# A nanobody against a metal-sulfur cluster assembly factor

The surface that the nanobody covered on its target, a metal-sulfur cluster assembly factor, consisted of a loop rich in proline and phenylalanine, the start of the following helix, and a nearby strand with the loop beyond it. All structures here were computed, and whether a change helped or hurt binding was a prediction that no experiment checked.

Target sequence: MPTKEEVTNVLKQVKDPEIGMDIITLNLVYEVRVENGSVYIRMTFTTPFCPYGPALVDDMKKRVRALEGVSDVNVEVVFDPPWQPSEELRVMFGIGVR

Starting nanobody: QVQLQESGGGLVQAGGSLRLSCAASGSSFIFDWMGWYRQAPGKEREFVAAISSGGTILYRDSVKGRFTISRDNAKNTVYLQMNSLKPEDTAVYYCAADRIERYDYYVYWGQGTQVTVSS

The predicted pose of the binder on its target:
Amino acid sequence: MPTKEEVTNVLKQVKDPEIGMDIITLNLVYEVRVENGSVYIRMTFTTPFCPYGPALVDDMKKRVRALEGVSDVNVEVVFDPPWQPSEELRVMFGIGVR
Amino acid sequence: QVQLQESGGGLVQAGGSLRLSCAASGSSFIFDWMGWYRQAPGKEREFVAAISSGGTILYRDSVKGRFTISRDNAKNTVYLQMNSLKPEDTAVYYCAADRIERYDYYVYWGQGTQVTVSS
């Protein structure tokens, strides 16, 4: 059976093409649940209309689905509340929404 | 078939104003977010502003206070009032809209409208 840690490690390989950082470091992944072979992911993007959003979700699903014991992957995209960078991201990279 | 049509672009002197409009057709639903990206020559496309169906508004820092986004849900139309325009605002402005379903995410784009701000 896949673990939450195994899924999270796979998600660290998925990068936001505009920023070049992985989606875990960017705090784009809000929730990962693994129940038997079912994986649920709730996440966001740095802005609405992310040009790469649909392809990135597809890539996430394919990578997680490749883990042994995964039967289905469900990704829920949310923007309420809108994404905010962590303090570290704001300070280090000047990334922010006011 | 969903189509987004921008209008209102053009040439304007620095300090001037323009109002962009984007009307959506081919949908029977209200988009979750509507808004604008822009792209200057040789640069990557960048976020400008967005407004949700519930009225939550986001702006890029560099346009905050100068640009105002609004939408008319009955007309499926989003507007961008651009004041105090600077040459740095010169770009093709793309209308965008999305639909967020529980397990699916759809993004729609317009064809773009040119905004040119002369010094």

Residues are numbered sequentially along each chain, without an antibody numbering scheme. In the starting model, the target loop from T47 to P51 lay against the binder's framework residues Y37, F47 and W109 and parts of all three CDRs. CDR3 also reached the target helix at G53 and P54 and the strand from N74 to V77. At each step, a script made replacements in the working design, meaning the best one so far.

## CDR3 and the surroundings of target F49

Step 1 made the replacement D104W in CDR3, where the aspartate had only grazed target V75. The variant ranked far worse than the starting design and was dropped. The model could not place it reliably on the target. So slight an original contact did not explain the loss, though exchanging a small charged residue for a bulky aromatic may have disturbed the shape of CDR3.

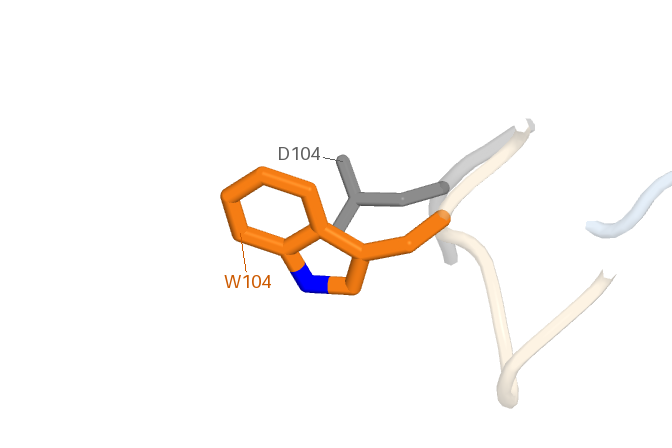
D104W laid onto the earlier pose, with the old side chain gray and the new one orange; target residues, blue in close-ups, are too distant to appear here. In every panel, a dashed line is a polar contact in that particular model; only those that persist from model to model count as bonds in the text.

Step 2 introduced D98A in CDR3, at an aspartate that rested against target F49. The modelled interface improved, and this became the working design. Alanine kept the F49 contact. Binder Y105 exchanged its hydrogen bond to the backbone of target F49 for bonds to the backbones of P48 and C50, while binder Y37 lost touch with target P51. Burying a carboxylate beside a phenyl ring strips it of water with little in return, so removing the charge probably helped.

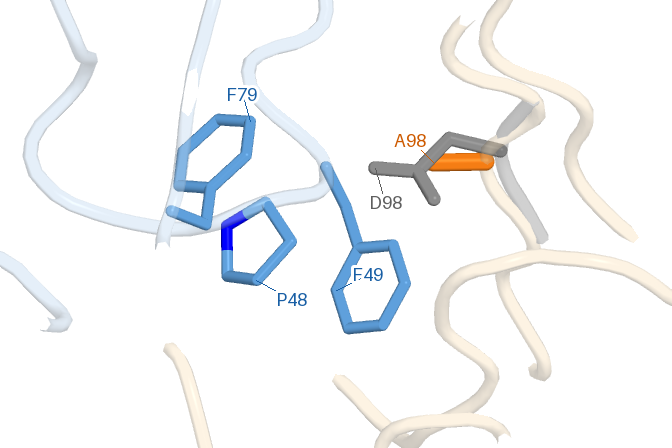
D98A with target P48, F49 and F79.

In step 3, A50E replaced a CDR2 alanine that also touched target F49. Predicted affinity was higher, and E50 was carried forward with A98. The glutamate lay along target P48 and F49 and formed a salt bridge with target R98. Binder A98 and Y105 gained contact with P48, and binder W109 hydrogen-bonded to the F49 backbone, although some contacts were lost, including the Y105 bond to target C50. This charge probably suited its site because it had a partner, while the side chain's methylene groups could cover the nonpolar loop.

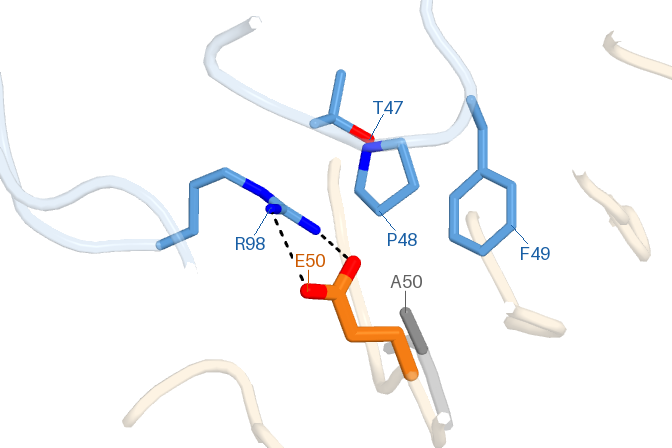
A50E with target T47, P48, F49 and R98.

Step 4 tried A96V at the base of CDR3, where alanine met target F49. The ranking was about the same, so the working design kept alanine. Valine still touched F49; binder V107 gained target C50, and binder W109 lost its packing against F49. There seemed to be room for a little more bulk, but no net reward.

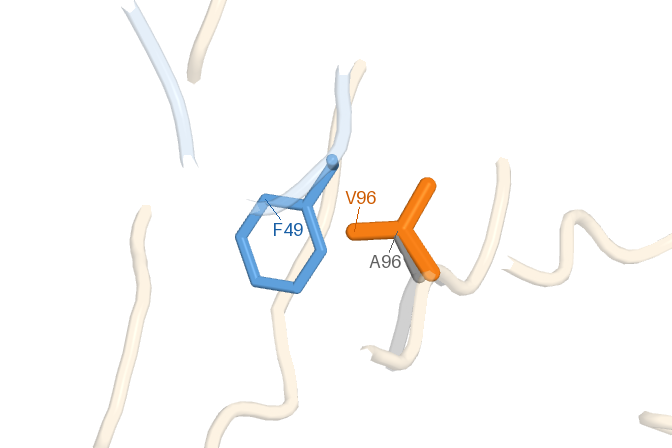
A96V beside target F49.

Step 5 paired R102G with V107L in CDR3. The arginine had contacted target E76, and the valine target F49 and P54. By the model, the variant was less likely to bind, and it was set aside. Glycine made no lasting contact, and leucine kept F49 but lost P54. The hydrogen bond from binder W109 to F49 also disappeared. A poorer fit of leucine or the loss of arginine beside an acidic residue could have been responsible; this step could not separate them.

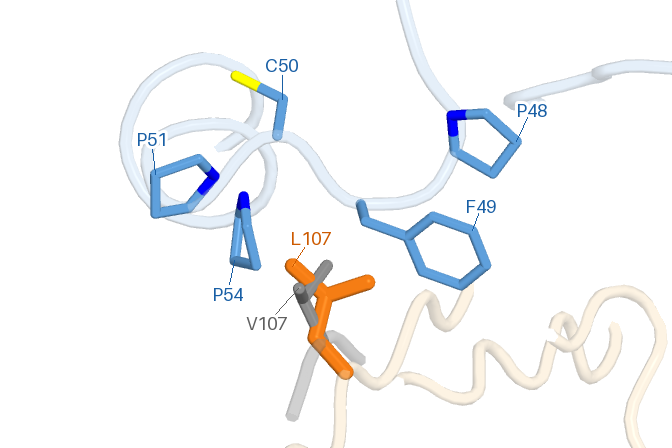
V107L with target P48, F49, C50, P51 and P54.

## The CDR2 rim and the face against the target loop

Step 6 made L58Y in CDR2, where leucine leaned on target P82. Predicted affinity was essentially unchanged, and leucine stayed. Tyrosine touched the same proline and added nothing else, suggesting that either side chain could supply the nonpolar surface at this edge.

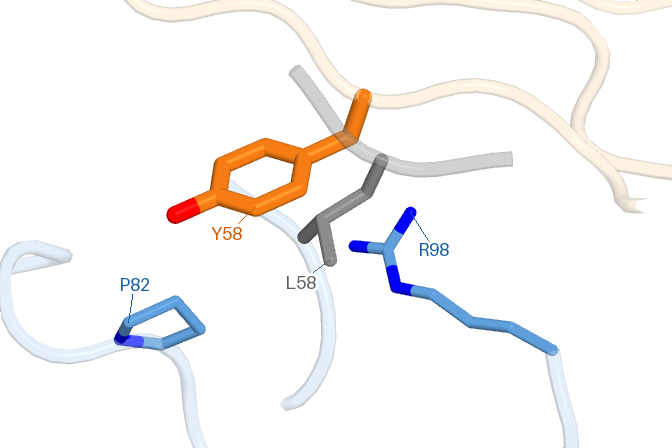
L58Y with target P82 and R98.

Step 7 combined G35M in CDR1 with A96H in CDR3. The glycine had been just within reach of target F49, and the alanine directly against it. The pair ranked far worse and was discarded. No dependable binding arrangement emerged. Both replacements added bulk near the same phenyl ring and may have filled the space it occupied, but neither could be blamed individually.

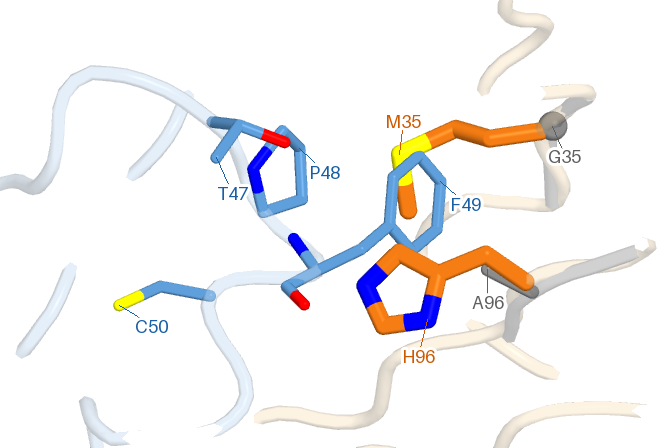
G35M and A96H laid onto the earlier pose, with target T47, P48, F49 and C50.

In step 8, CDR3 received Y103L and V107F. The tyrosine had spread across target Y40, N74, V75 and E76, while the valine spanned target F49 and P54. The modelled interface deteriorated sharply, and neither replacement was kept. Leucine only brushed V75 and E76, and phenylalanine met target C50 and P51 in place of the valine's partners. Binder Y105 lost target V77, and binder W109 lost its hydrogen bond. The larger ring may have shifted the fit around the loop, though the thinner strand contacts could also have contributed.

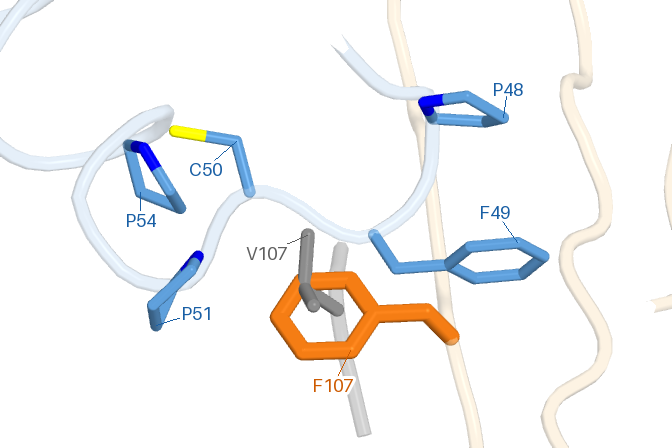
V107F with target P48, F49, C50, P51 and P54.

Step 9 joined the reversion E50A to E101V in CDR3. Binder E50 had touched target P48 and F49 and paired with target R98, whereas E101 had no persistent partner. Predicted affinity was lower, so both glutamates remained. Alanine reached only F49, the salt bridge and the binder's W109 hydrogen bond were gone, and V101 found no stable contact. Because this largely undid the changes of step 3, losing E50 was the likelier cause, although a cost from E101V was not excluded.

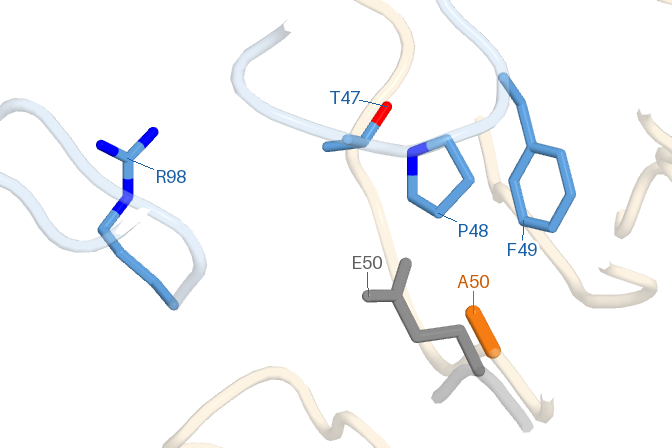
E50A with target T47, P48, F49 and R98.

Step 10 tested A98H, at the binder alanine that now contacted target P48 and F49. The model judged this variant far less likely to bind, and alanine was retained. The complex was too uncertain for new contacts to be read. Since alanine had outranked both aspartate and histidine, the position appeared to suit a small, nonpolar side chain.

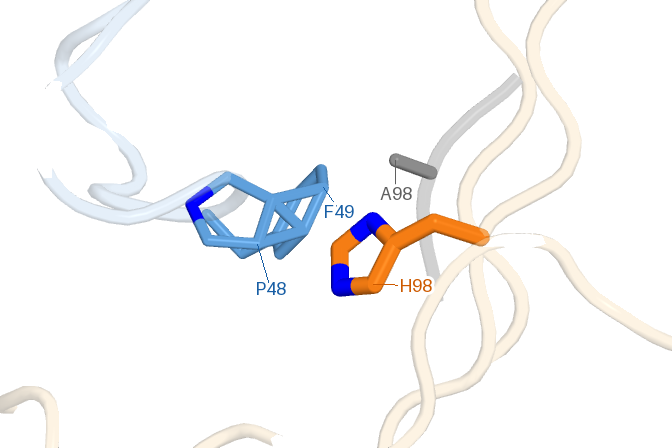
A98H with target P48 and F49.

Step 11 made G35I alone, at the CDR1 glycine that skimmed target F49. It ranked far worse and was not adopted. As in step 7, the model found no convincing placement for the binder. The glycine's value probably lay in the space it left, either for F49 or for the nanobody's own neighbouring side chains.

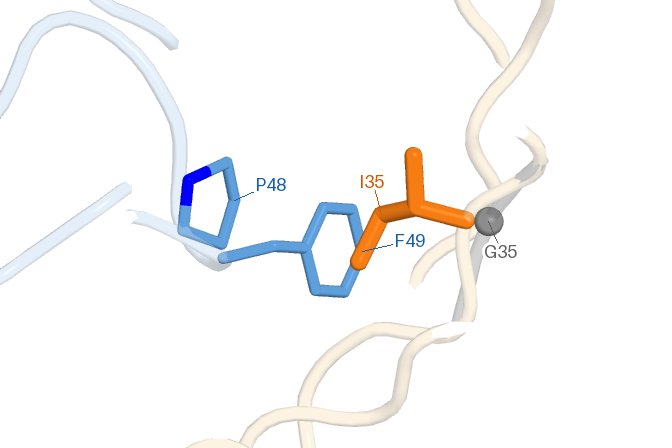
G35I laid onto the earlier pose, with target P48 and F49.

In step 12, V107A shortened the binder valine that touched target F49 and P54. The modelled interface deteriorated, and valine stayed. Alanine held F49 but no longer reached P54, and a regained hydrogen bond from binder Y105 to target C50 did not make up the difference. The leucine and phenylalanine variants had also lost P54, which suggested that valine had the size and shape to meet loop and helix together.

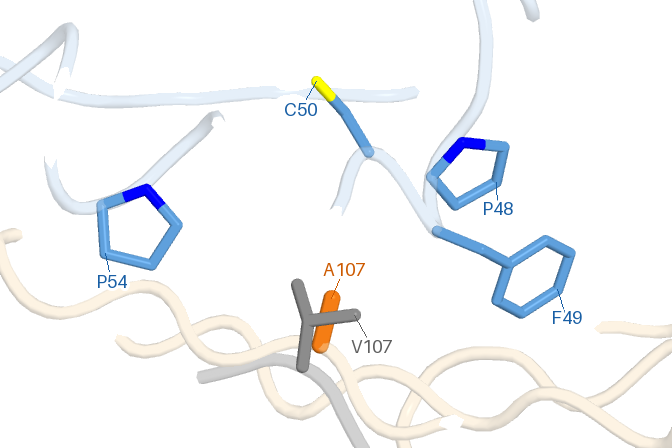
V107A with target P48, F49, C50 and P54.

Step 13 introduced A96L, again at the CDR3 alanine beside target F49. Predicted affinity was much lower, leaving the working design unchanged. Leucine touched target F49 and P51, and binder Y37 and V107 also gained P51. However, Y37 lost both F49 and its hydrogen bond to target T47, and binder W33 lost target F79. Where valine had fitted, leucine apparently pushed the target loop out of its seat, a cost that the new contacts did not repay.

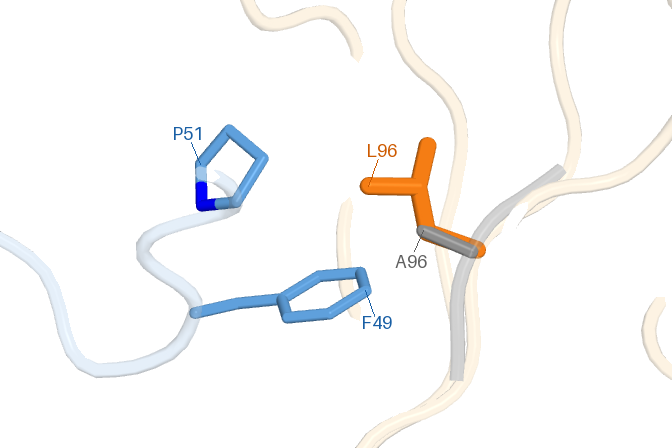
A96L with target F49 and P51, the old binder laid onto the new pose.

## The target's strand, helix and flanking loops

Step 14 removed two CDR3 side chains through R102G and Y103G. The arginine had met target E76, and the tyrosine target Y40, N74, V75 and E76. By the model, the variant was about as likely to bind, and it was not carried forward. Neither glycine kept a consistent contact, so these strand interactions seemed to contribute little overall. That pointed toward the replacements of binder V107 as the trouble in steps 5 and 8, although neither was tested alone.

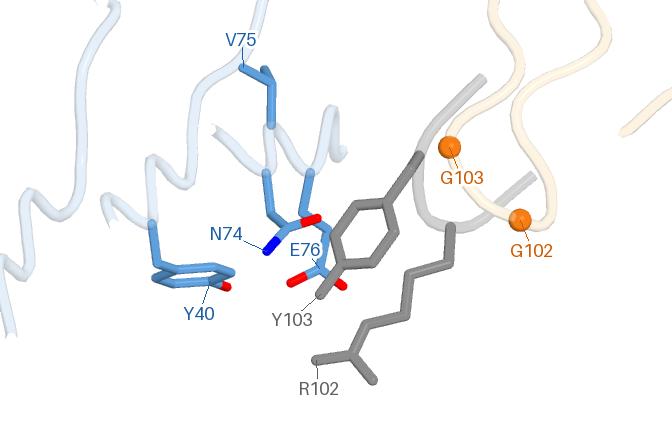
R102G and Y103G with target Y40, N74, V75 and E76.

Step 15 made Y59Q in CDR2, where tyrosine had a marginal contact with target R98. The ranking hardly moved, and tyrosine was kept. Glutamine had no regular partner on the target, and binder Y105 lost its packing against target P48. Position 59 was probably too peripheral for this exchange to matter.

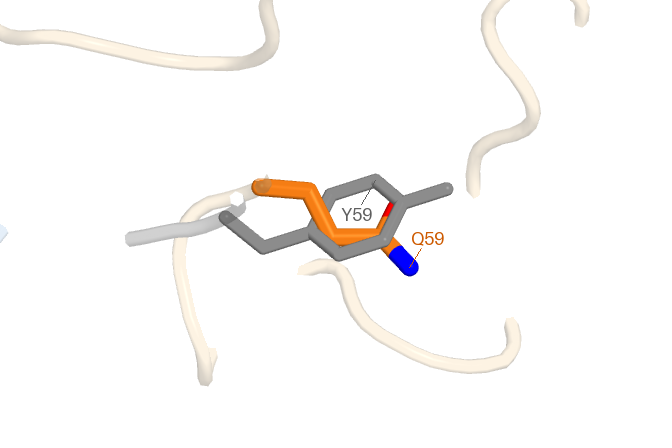
Y59Q, with no target residue near enough to be drawn.

Step 16 tried Y105L in CDR3. The tyrosine had lain among target F45, P48, G53, P54, V77 and F79 and hydrogen-bonded to the P48 backbone. The modelled interface deteriorated greatly, and the replacement was rejected. Leucine retained only F45, G53 and P54. Being shorter and lacking a hydroxyl, it presumably could neither fill this hydrophobic site nor satisfy the backbone group bordering it.

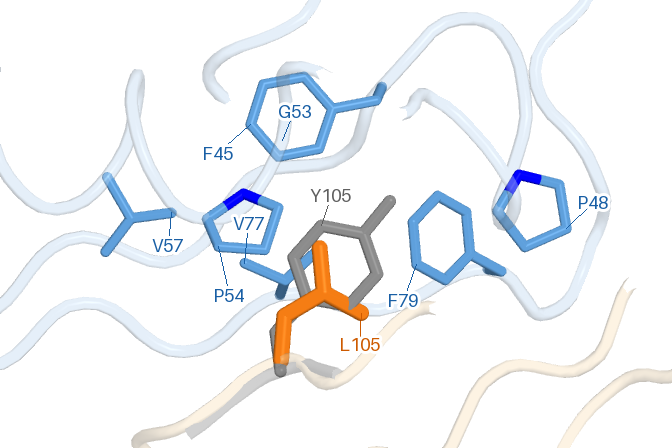
Y105L with target F45, P48, G53, P54, V57, V77 and F79.

Step 17 combined W33Y and M34Q in CDR1. The tryptophan had covered target P48, F49, F79 and P82, while the methionine made only glancing contact with F49. The variant ranked better, and both replacements entered the working design. Tyrosine kept P48, F49 and F79, and glutamine remained at the fringe of F49. Binder positions 33 and 58 both lost P82, while binder V107 gained target C50. A smaller aromatic may have let the loop settle more comfortably, but the contacts did not clearly explain the gain, and neither replacement was isolated.

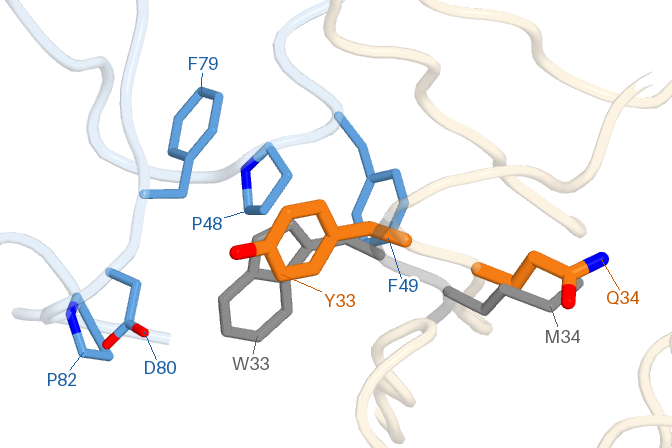
W33Y and M34Q with target P48, F49, F79, D80 and P82.

## The whole interface

The best design carried W33Y, M34Q, A50E and D98A. It ranked far better than the starting nanobody, and its interface was predicted with confidence.

Final nanobody: QVQLQESGGGLVQAGGSLRLSCAASGSSFIFDYQGWYRQAPGKEREFVAEISSGGTILYRDSVKGRFTISRDNAKNTVYLQMNSLKPEDTAVYYCAAARIERYDYYVYWGQGTQVTVSS

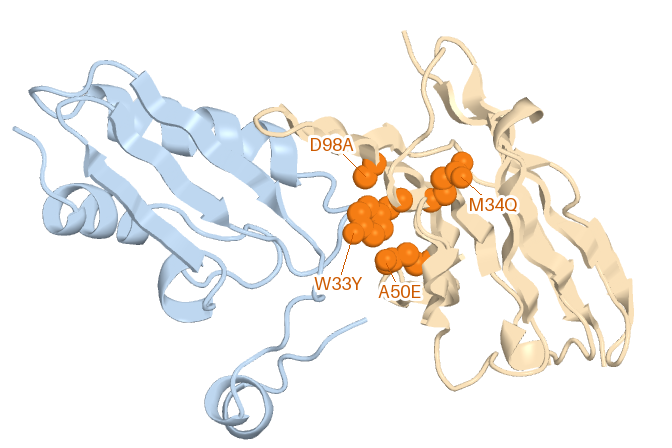
The final complex, with the target pale blue, the binder pale orange and the side chains that differ from the start as orange spheres.

The predictions favored a binder that enclosed target P48 and F49 without crowding them. On the binder, that meant glycine at 35, alanine or valine at 96, and alanine at 98. Around these small residues stood an aromatic at 33, best as tyrosine together with Q34, and framework Y37 and W109, which hydrogen-bonded to target T47 and the F49 backbone, respectively.

The model also preferred tyrosine at binder position 105, reaching across loop, helix and strand while bonding to the target P48 backbone. It favored valine at 107, spanning target F49 and P54, and glutamate at 50, paired with target R98. Binder positions 58 and 59, and the pair 102 and 103, accepted changes without benefit.

The changes to avoid, by these predictions, were large side chains at binder positions 35, 96 and 98, aspartate at 98, tryptophan at 104, and trimming Y105 or V107. Room for the target's F49 ring appeared to matter more than additional contacts around it.